Minibinder mutants against a Thermoprotei DUF2095 protein

The target was the DUF2095 domain-containing protein from Thermoprotei.

Target sequence: MPDKVITTLLSDLEKLFRYALAHCEYVCPERRDPETCIIMSILSKKFGIKLPCEEDYGEFKRETFEKLIKEIEIRRGKKIDEVIRELEKNGYKSLQDQIDHNDAIFAVEVLRAYDKRKLLSEEKEKE

Starting binder sequence: PINFEKMTHAELLKMFAKSMQKFLDVIEELEEVAEDEEEDEEEEELIDELIEEIEEIYQILSEIITPMIKKKKQ

The two are predicted to dock like this:
Amino acid sequence: MPDKVITTLLSDLEKLFRYALAHCEYVCPERRDPETCIIMSILSKKFGIKLPCEEDYGEFKRETFEKLIKEIEIRRGKKIDEVIRELEKNGYKSLQDQIDHNDAIFAVEVLRAYDKRKLLSEEKEKE
Amino acid sequence: PINFEKMTHAELLKMFAKSMQKFLDVIEELEEVAEDEEEDEEEEELIDELIEEIEEIYQILSEIITPMIKKKKQ
């Protein structure tokens, strides 16, 4: 009987996830939370339902944000920490500066959140 | 008690995501117990406890969804 209960619970969870996707569209333009986004990406893959933000970034996964950081570093000729520091110090001279600053901060925060989740998972295994 | 109606969309989504993660964690534990072919009274009690925990999390998720729907209409 646990199999039937588990199937029903997963179906209920999928319904709730679909409601949350609509709010992802409202939250993403205003303020993005990396940890929440990672959890939503896990649910997205479990239920096979694409996140709205994947239209802009491509698949929401660690590698996507690693590539984004590399692209910014290549374009600007500087390491990502230096890019962020300079943009915060000097401000923006172009739309590209605004885009690069926002993308760099988010990508670094997402990678930090992935690292934090990996550490917590490893600590749970050691008990 | 938490007043979800005073929370912003971002706060509601964050709390929703955390509750969904707990839901998945409990389902995973239930799946592990269900794979054990030896079911005794202690396992039946654990299954019942896990189902009760899931019902509590589902109630929280439902309470979070209600104000999310209201804010969307505004």

All structures and binding changes here were computed from modelled interfaces, and none was measured.

The way I saw it, p.Leu13Met was a large gain for predicted binding. On the binder's first helix, leucine had touched target Cys24, Thr36 and Met40. Methionine exchanged Cys24 for target Ala20 and His23, suggesting that a flexible, unbranched chain fitted this patch better. Other contacts shifted too, and binder Lys14 gained a salt bridge to target Asp33. This mutant became the best design so far.

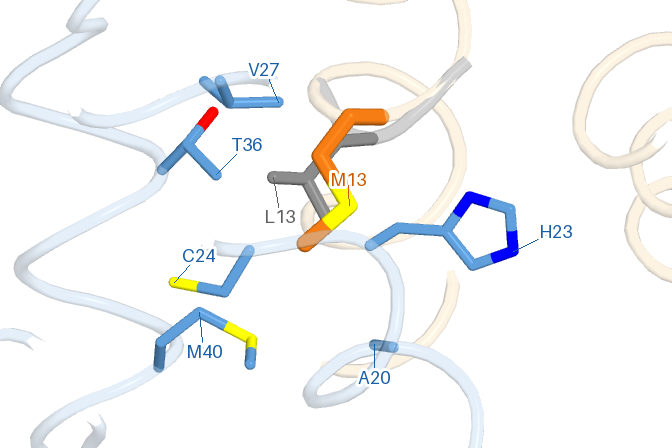
Binder p.Leu13Met, with the old side chain gray, the new one orange, and target Ala20, His23, Cys24, Thr36 and Met40 blue. The close-ups each come from a single predicted structure, whose polar contacts are dashed; the text follows the consensus of the predictions, so the two can differ.

The pair p.Ala17Thr and p.Leu24Ile was evaluated for its effect on predicted binding, and the call was strongly unfavorable. In the first helix, Ala17 had rested against target Thr36 and Ile39, and Leu24 against target Leu13 and Lys46. The mutant could not be placed reliably on the target. Both new side chains branch near the backbone, which may have strained the helix or its fit. Neither was kept.

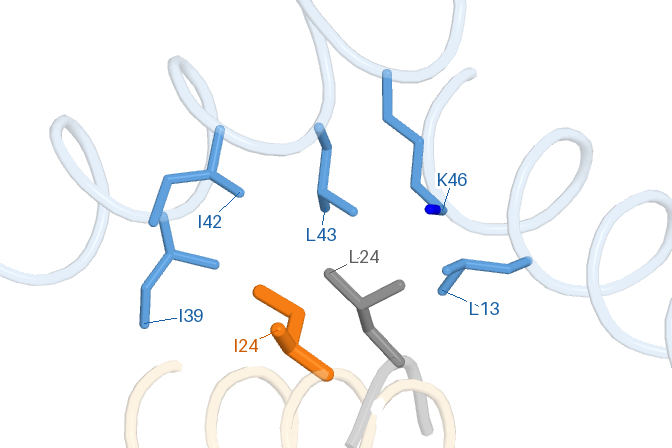
Binder p.Leu24Ile with target Leu13, Leu43 and Lys46.

Status of p.Lys14Tyr with p.Ile65Val: predicted affinity diminished sharply versus the best design so far. Tyrosine lost the salt bridge to target Asp33 and only grazed that area, while valine, on the second helix, preserved the contact with target Tyr19. Removing a positive charge beside an acidic patch seemed the likelier cause, although neither mutation was tested alone.

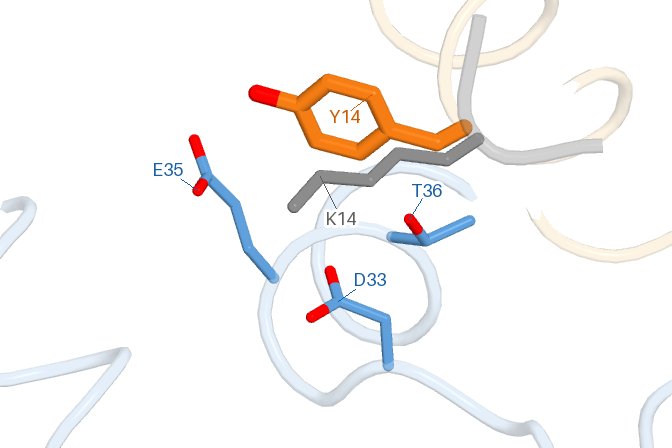
Binder p.Lys14Tyr with target Asp33, Glu35 and Thr36.

As a result of p.Ala17Leu and p.Tyr58His, modelled affinity decreased greatly. Binder Ala17 had lain against target Thr36 and Ile39, whereas Tyr58, on the binder's second helix, had no consistent partner. No dependable complex emerged. This second setback involving a larger residue at binder position 17 suggested limited room there, without proving it.

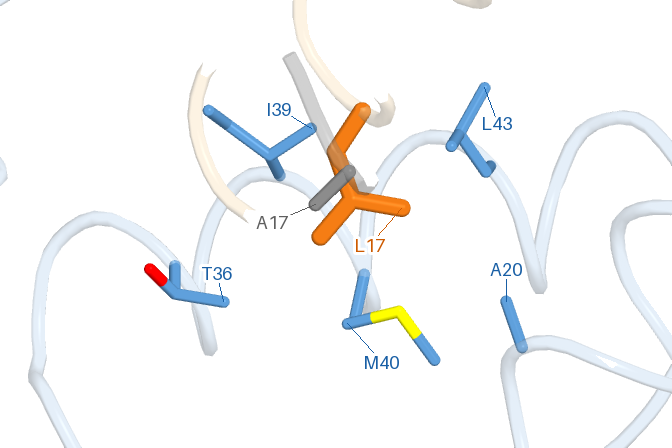
Binder p.Ala17Leu with target Thr36, Ile39 and Met40.

In the p.Leu24Trp mutant, the binder's predicted hold on the target was weaker. Tryptophan kept leucine's contacts with target Leu13 and Lys46 and also reached Leu10 and Phe47. Elsewhere, however, binder Ala17 parted from target Thr36, binder Phe23 from target Leu16, and binder Gln21 lost its hydrogen bond to target Arg117. The bulky ring may have won its contacts by unsettling the rest of the helix.

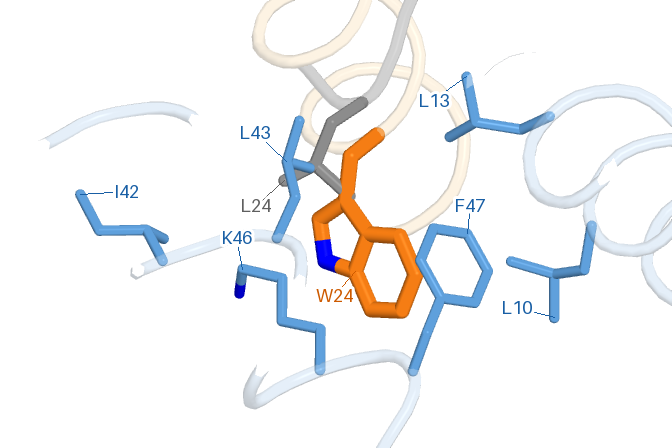
Binder p.Leu24Trp with target Leu10, Leu13, Lys46 and Phe47.

As I read it, p.Leu24Ser with p.Tyr58Asn was a non-event for predicted binding. Serine only skimmed target Leu13, Leu43 and Lys46, and asparagine, replacing a tyrosine with no stable contact, brushed target Leu16. Neither large side chain appeared essential in this background, but the best design so far stayed as it was.

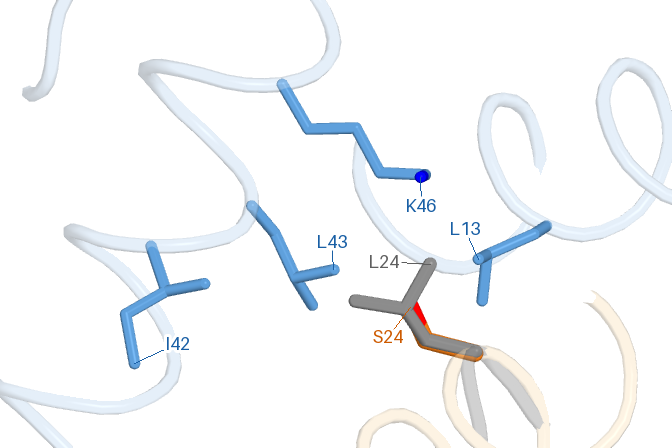
Binder p.Leu24Ser with target Leu13, Leu43 and Lys46.

The combination of p.Gln21Ser and p.Met68Phe was evaluated, and the computed call on binding was very unfavorable. Serine, on the first helix, still touched target Ile39 but lacked glutamine's hydrogen bond to target Arg117. Phenylalanine, on the second, stayed against target His23 and gained a backbone hydrogen bond to it, but lost methionine's contact with target Tyr19. Either loss could have contributed.

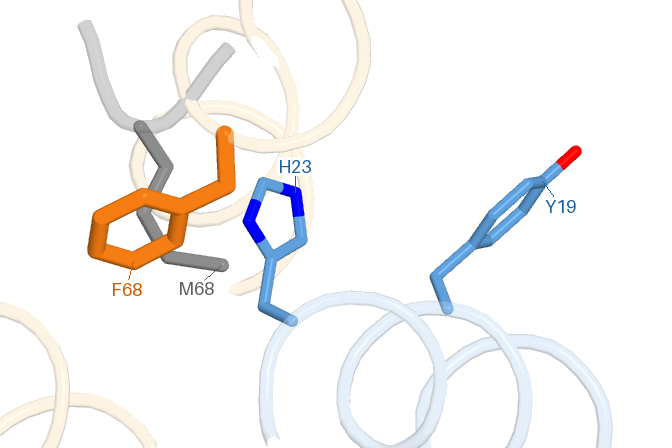
Binder p.Met68Phe with target Tyr19 and His23.

Status of p.Phe23Asp with p.Leu24Met: expected affinity fell far below that of the best design so far. Phe23, on the binder's first helix, had nestled among target Leu9, Leu13 and Leu16, with neighboring Leu24 against target Leu13 and Lys46. The mutant had no trustworthy bound structure. Burying a carboxylate among leucines is costly, so I suspected the aspartate more than the methionine.

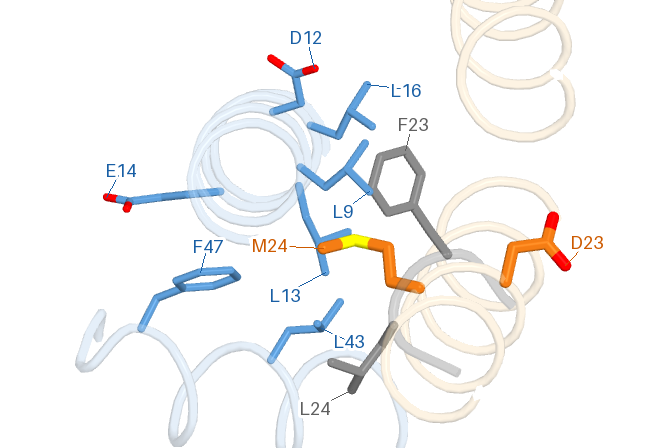
Binder p.Phe23Asp and p.Leu24Met laid onto the earlier design's pose, with target Leu9, Leu13, Leu16 and Leu43.

As a result of p.Ile69Asp and p.Lys72Leu, predicted affinity increased. Near the end of the second helix, aspartate replaced isoleucine's nonpolar contact with target Tyr19 by a hydrogen bond, and binder Ile65 gained a backbone hydrogen bond to the same tyrosine. Leucine lay against target His23 and Tyr26 as lysine had, perhaps suiting those rings better without the charge. The credit could not be divided, and both mutations were carried forward.

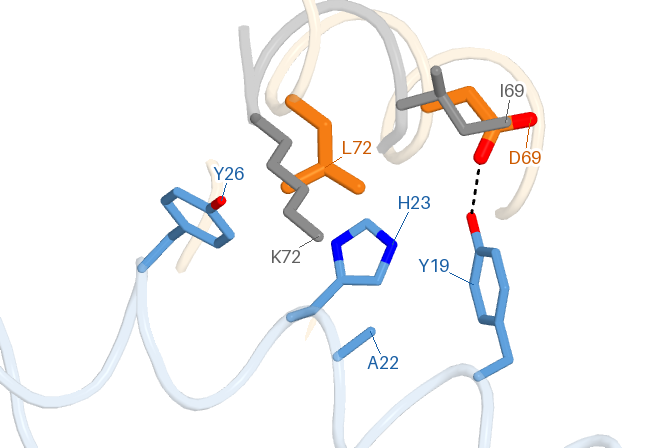
Binder p.Ile69Asp and p.Lys72Leu with target Tyr19, His23 and Tyr26.

In the mutant carrying p.Gln21Glu and p.Glu31Arg, the binder's modelled hold was stronger. Glutamate stayed against target Ile39 and turned the hydrogen bond with target Arg117 into a salt bridge. Further along the first helix, arginine kept the contact with target Ile6, though it put a positive charge near target Lys46. That lysine also gained a salt bridge from binder Glu28. Better overall charge pairing was a plausible reason, and both mutations joined the best design so far.

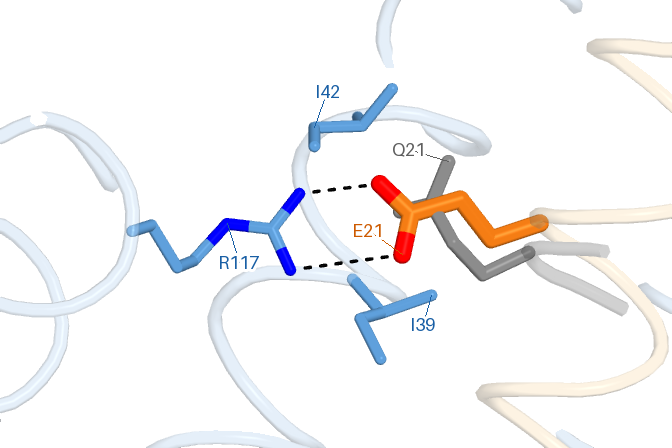
Binder p.Gln21Glu with target Ile39, Ile42 and Arg117.

To my eye, p.Arg31Trp made no real difference to predicted binding. Tryptophan touched target Ile6 as arginine had and removed the like charge near target Lys46. That repulsion was apparently minor, and arginine itself seemed dispensable, but it remained in the design.

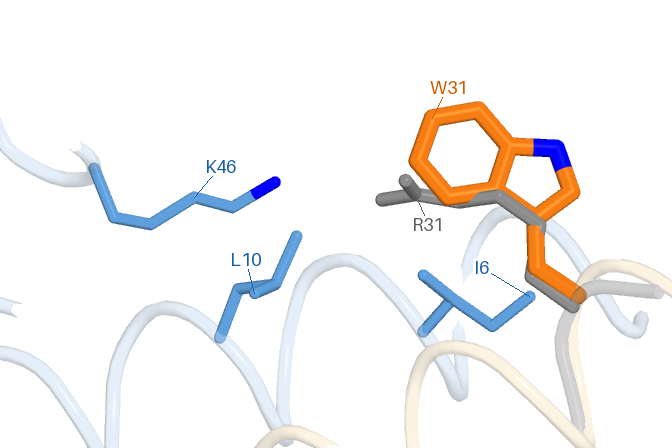
Binder p.Arg31Trp with target Ile6, Leu10 and Lys46.

The mutation p.Met20Val was evaluated for its effect on computed binding, and the call was neutral. From the middle of the first helix, methionine had reached target Leu13, Leu16, Phe17, Ala20 and Leu43, of which the shorter valine retained only Leu13 and Leu43. The contacts did not explain why this cost so little. Methionine stayed.

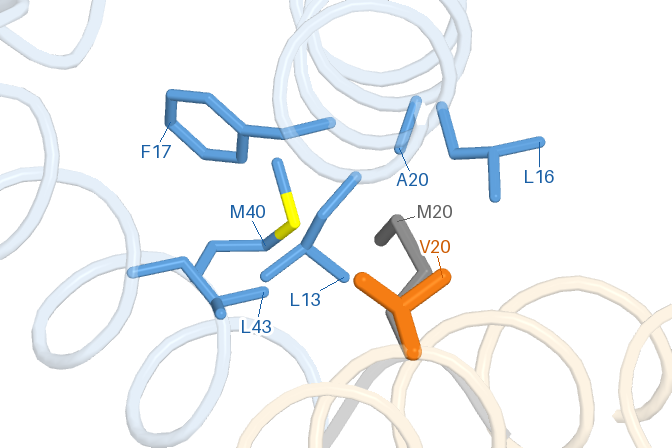
Binder p.Met20Val with target Leu13, Leu16, Phe17, Ala20 and Leu43.

Status of p.Glu21Leu: predicted affinity roughly retained from the best design so far. Leucine kept the contact with target Ile39 but gave up the salt bridge to target Arg117. Its nonpolar surface may have compensated, or the bridge may have mattered less than the earlier gain implied. The mutation was not adopted.

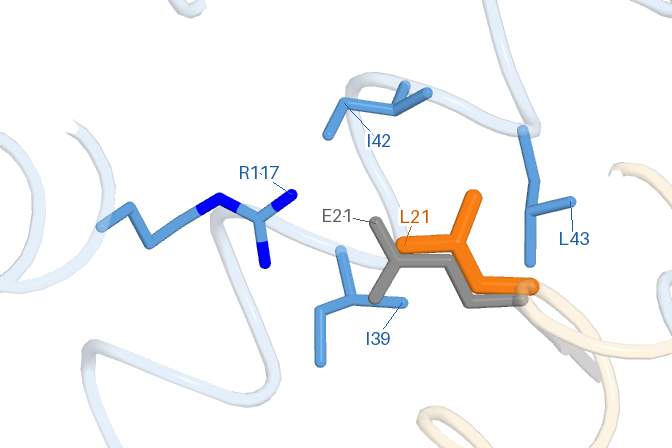
Binder p.Glu21Leu with target Ile39, Ile42 and Arg117.

As a result of p.Leu24Pro and p.Leu30Ile, expected affinity dropped steeply. In the first helix, Leu24 had touched target Leu13, Leu43 and Lys46, and Leu30 had touched target Ile6. No reliable binding arrangement was found. Proline lacks the backbone hydrogen that a helix needs, and since serine had been tolerated at that position, a distorted helix seemed likelier than a simple loss of contacts.

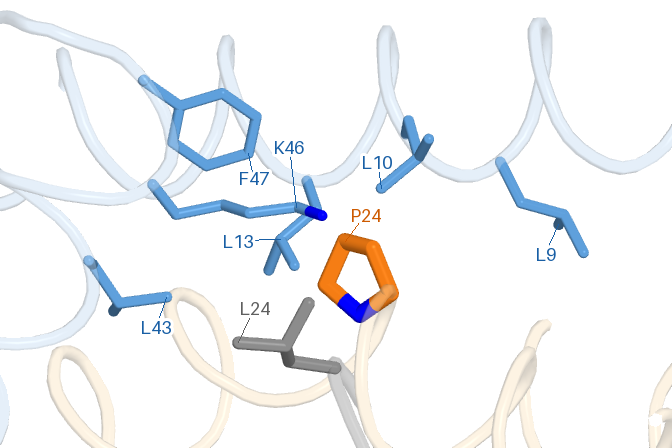
Binder p.Leu24Pro laid onto the earlier design's pose, with target Leu13, Leu43 and Lys46.

In the mutant with p.Leu30Ser and p.Leu72Trp, the predicted hold on the target was much weaker. Binder Leu30 had covered target Ile6, while binder Leu72 had met target His23 and Tyr26 and made a backbone hydrogen bond to target Arg31. The new complex was too uncertain to interpret. Lost nonpolar contact at one end of the interface, added bulk at the other, or both could have been responsible.

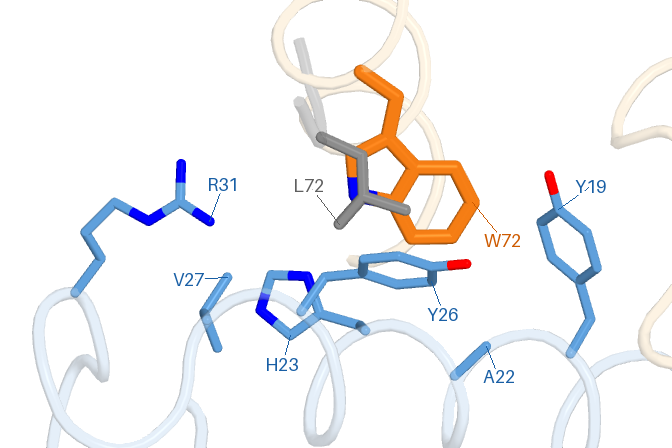
Binder p.Leu72Trp with target His23, Tyr26 and Arg31.

The way I saw it, p.Ile27Leu with p.Met68His was a heavy loss for modelled binding. Ile27, on the binder's first helix, had fitted against target Leu9, Leu10 and Leu13, and binder Met68 against target Tyr19 and His23. With no credible placement of the mutant, I could not separate the changed shape at position 27 from the added polarity at 68.

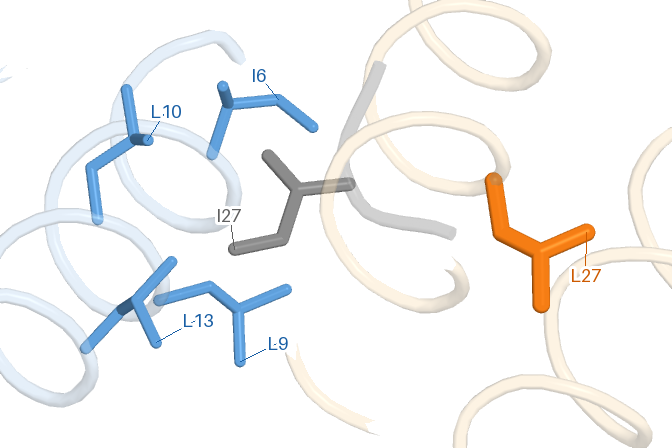
Binder p.Ile27Leu laid onto the earlier design's pose, with target Leu9, Leu10 and Leu13.

When p.Ile65Tyr was evaluated, the call on predicted binding was strongly unfavorable. Isoleucine had leaned on target Tyr19 and made a backbone hydrogen bond to it, whereas the new tyrosine found no lasting partner. The binder shifted, and its Lys14 lost the salt bridge to target Asp33. The larger ring probably did not fit the original arrangement.

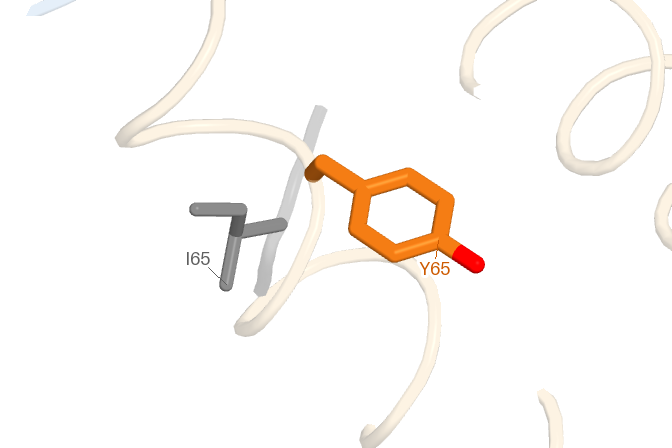
Binder p.Ile65Tyr, with the old binder laid onto the new pose and no target residue near enough to draw.

Status of p.Glu21Gln with p.Leu72Trp: computed affinity greatly diminished versus the best design so far. Glutamine kept target Ile39 but lost the salt bridge to target Arg117, and the bridge from binder Glu28 to target Lys46 also disappeared. Tryptophan added contact with target Ala22, and its backbone hydrogen bond moved from target Arg31 to Tyr26. Because leucine at binder position 21 had been tolerated without a salt bridge, and both Trp72 mutants fared badly, I suspected the tryptophan.

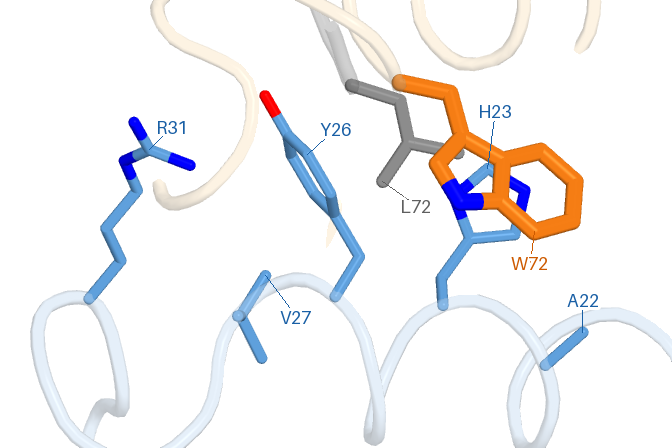
Binder p.Leu72Trp with target Ala22, His23, Tyr26 and Arg31.

The best design overall carried p.Leu13Met, p.Gln21Glu, p.Glu31Arg, p.Ile69Asp and p.Lys72Leu. It was predicted to bind far better than the start, and its interface was modelled with confidence.

Final binder sequence: PINFEKMTHAELMKMFAKSMEKFLDVIEELREVAEDEEEDEEEEELIDELIEEIEEIYQILSEIITPMDKKLKQ

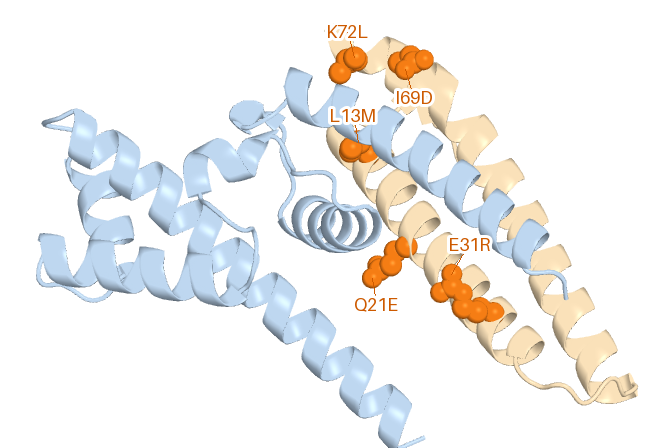
The whole final complex, with the target pale blue, the binder pale orange, and side chains that differ from the start as orange spheres.

The predictions favored a first helix with a nonpolar face. Binder Phe16, Met20, Phe23, Ile27 and Leu30 covered the target's stretch from Ile6 to Ala20, and small Ala17 sat against target Thr36 and Ile39. Flexible methionine at binder position 13 was the only gain traced to a single mutation. Around this face, binder Lys14, Lys18, Glu21 and Glu28 paired with target Asp33, Glu35, Arg117 and Lys46, respectively. On the second helix, the predictions favored medium-sized nonpolar residues at 65, 68 and 72 against target Tyr19, His23 and Tyr26, with a hydrogen-bonding aspartate at 69.

Binder positions 20, 21 and 31 tolerated valine, leucine and tryptophan, respectively, and 24 tolerated serine in a double mutant. The clearest things to avoid were tryptophan at 24 and tyrosine at 65. Paired mutations also argued, less directly, against enlarging 17 or 72, removing the positive charge at 14, replacing methionine at 68, making 23 or 30 polar, and putting proline in the first helix.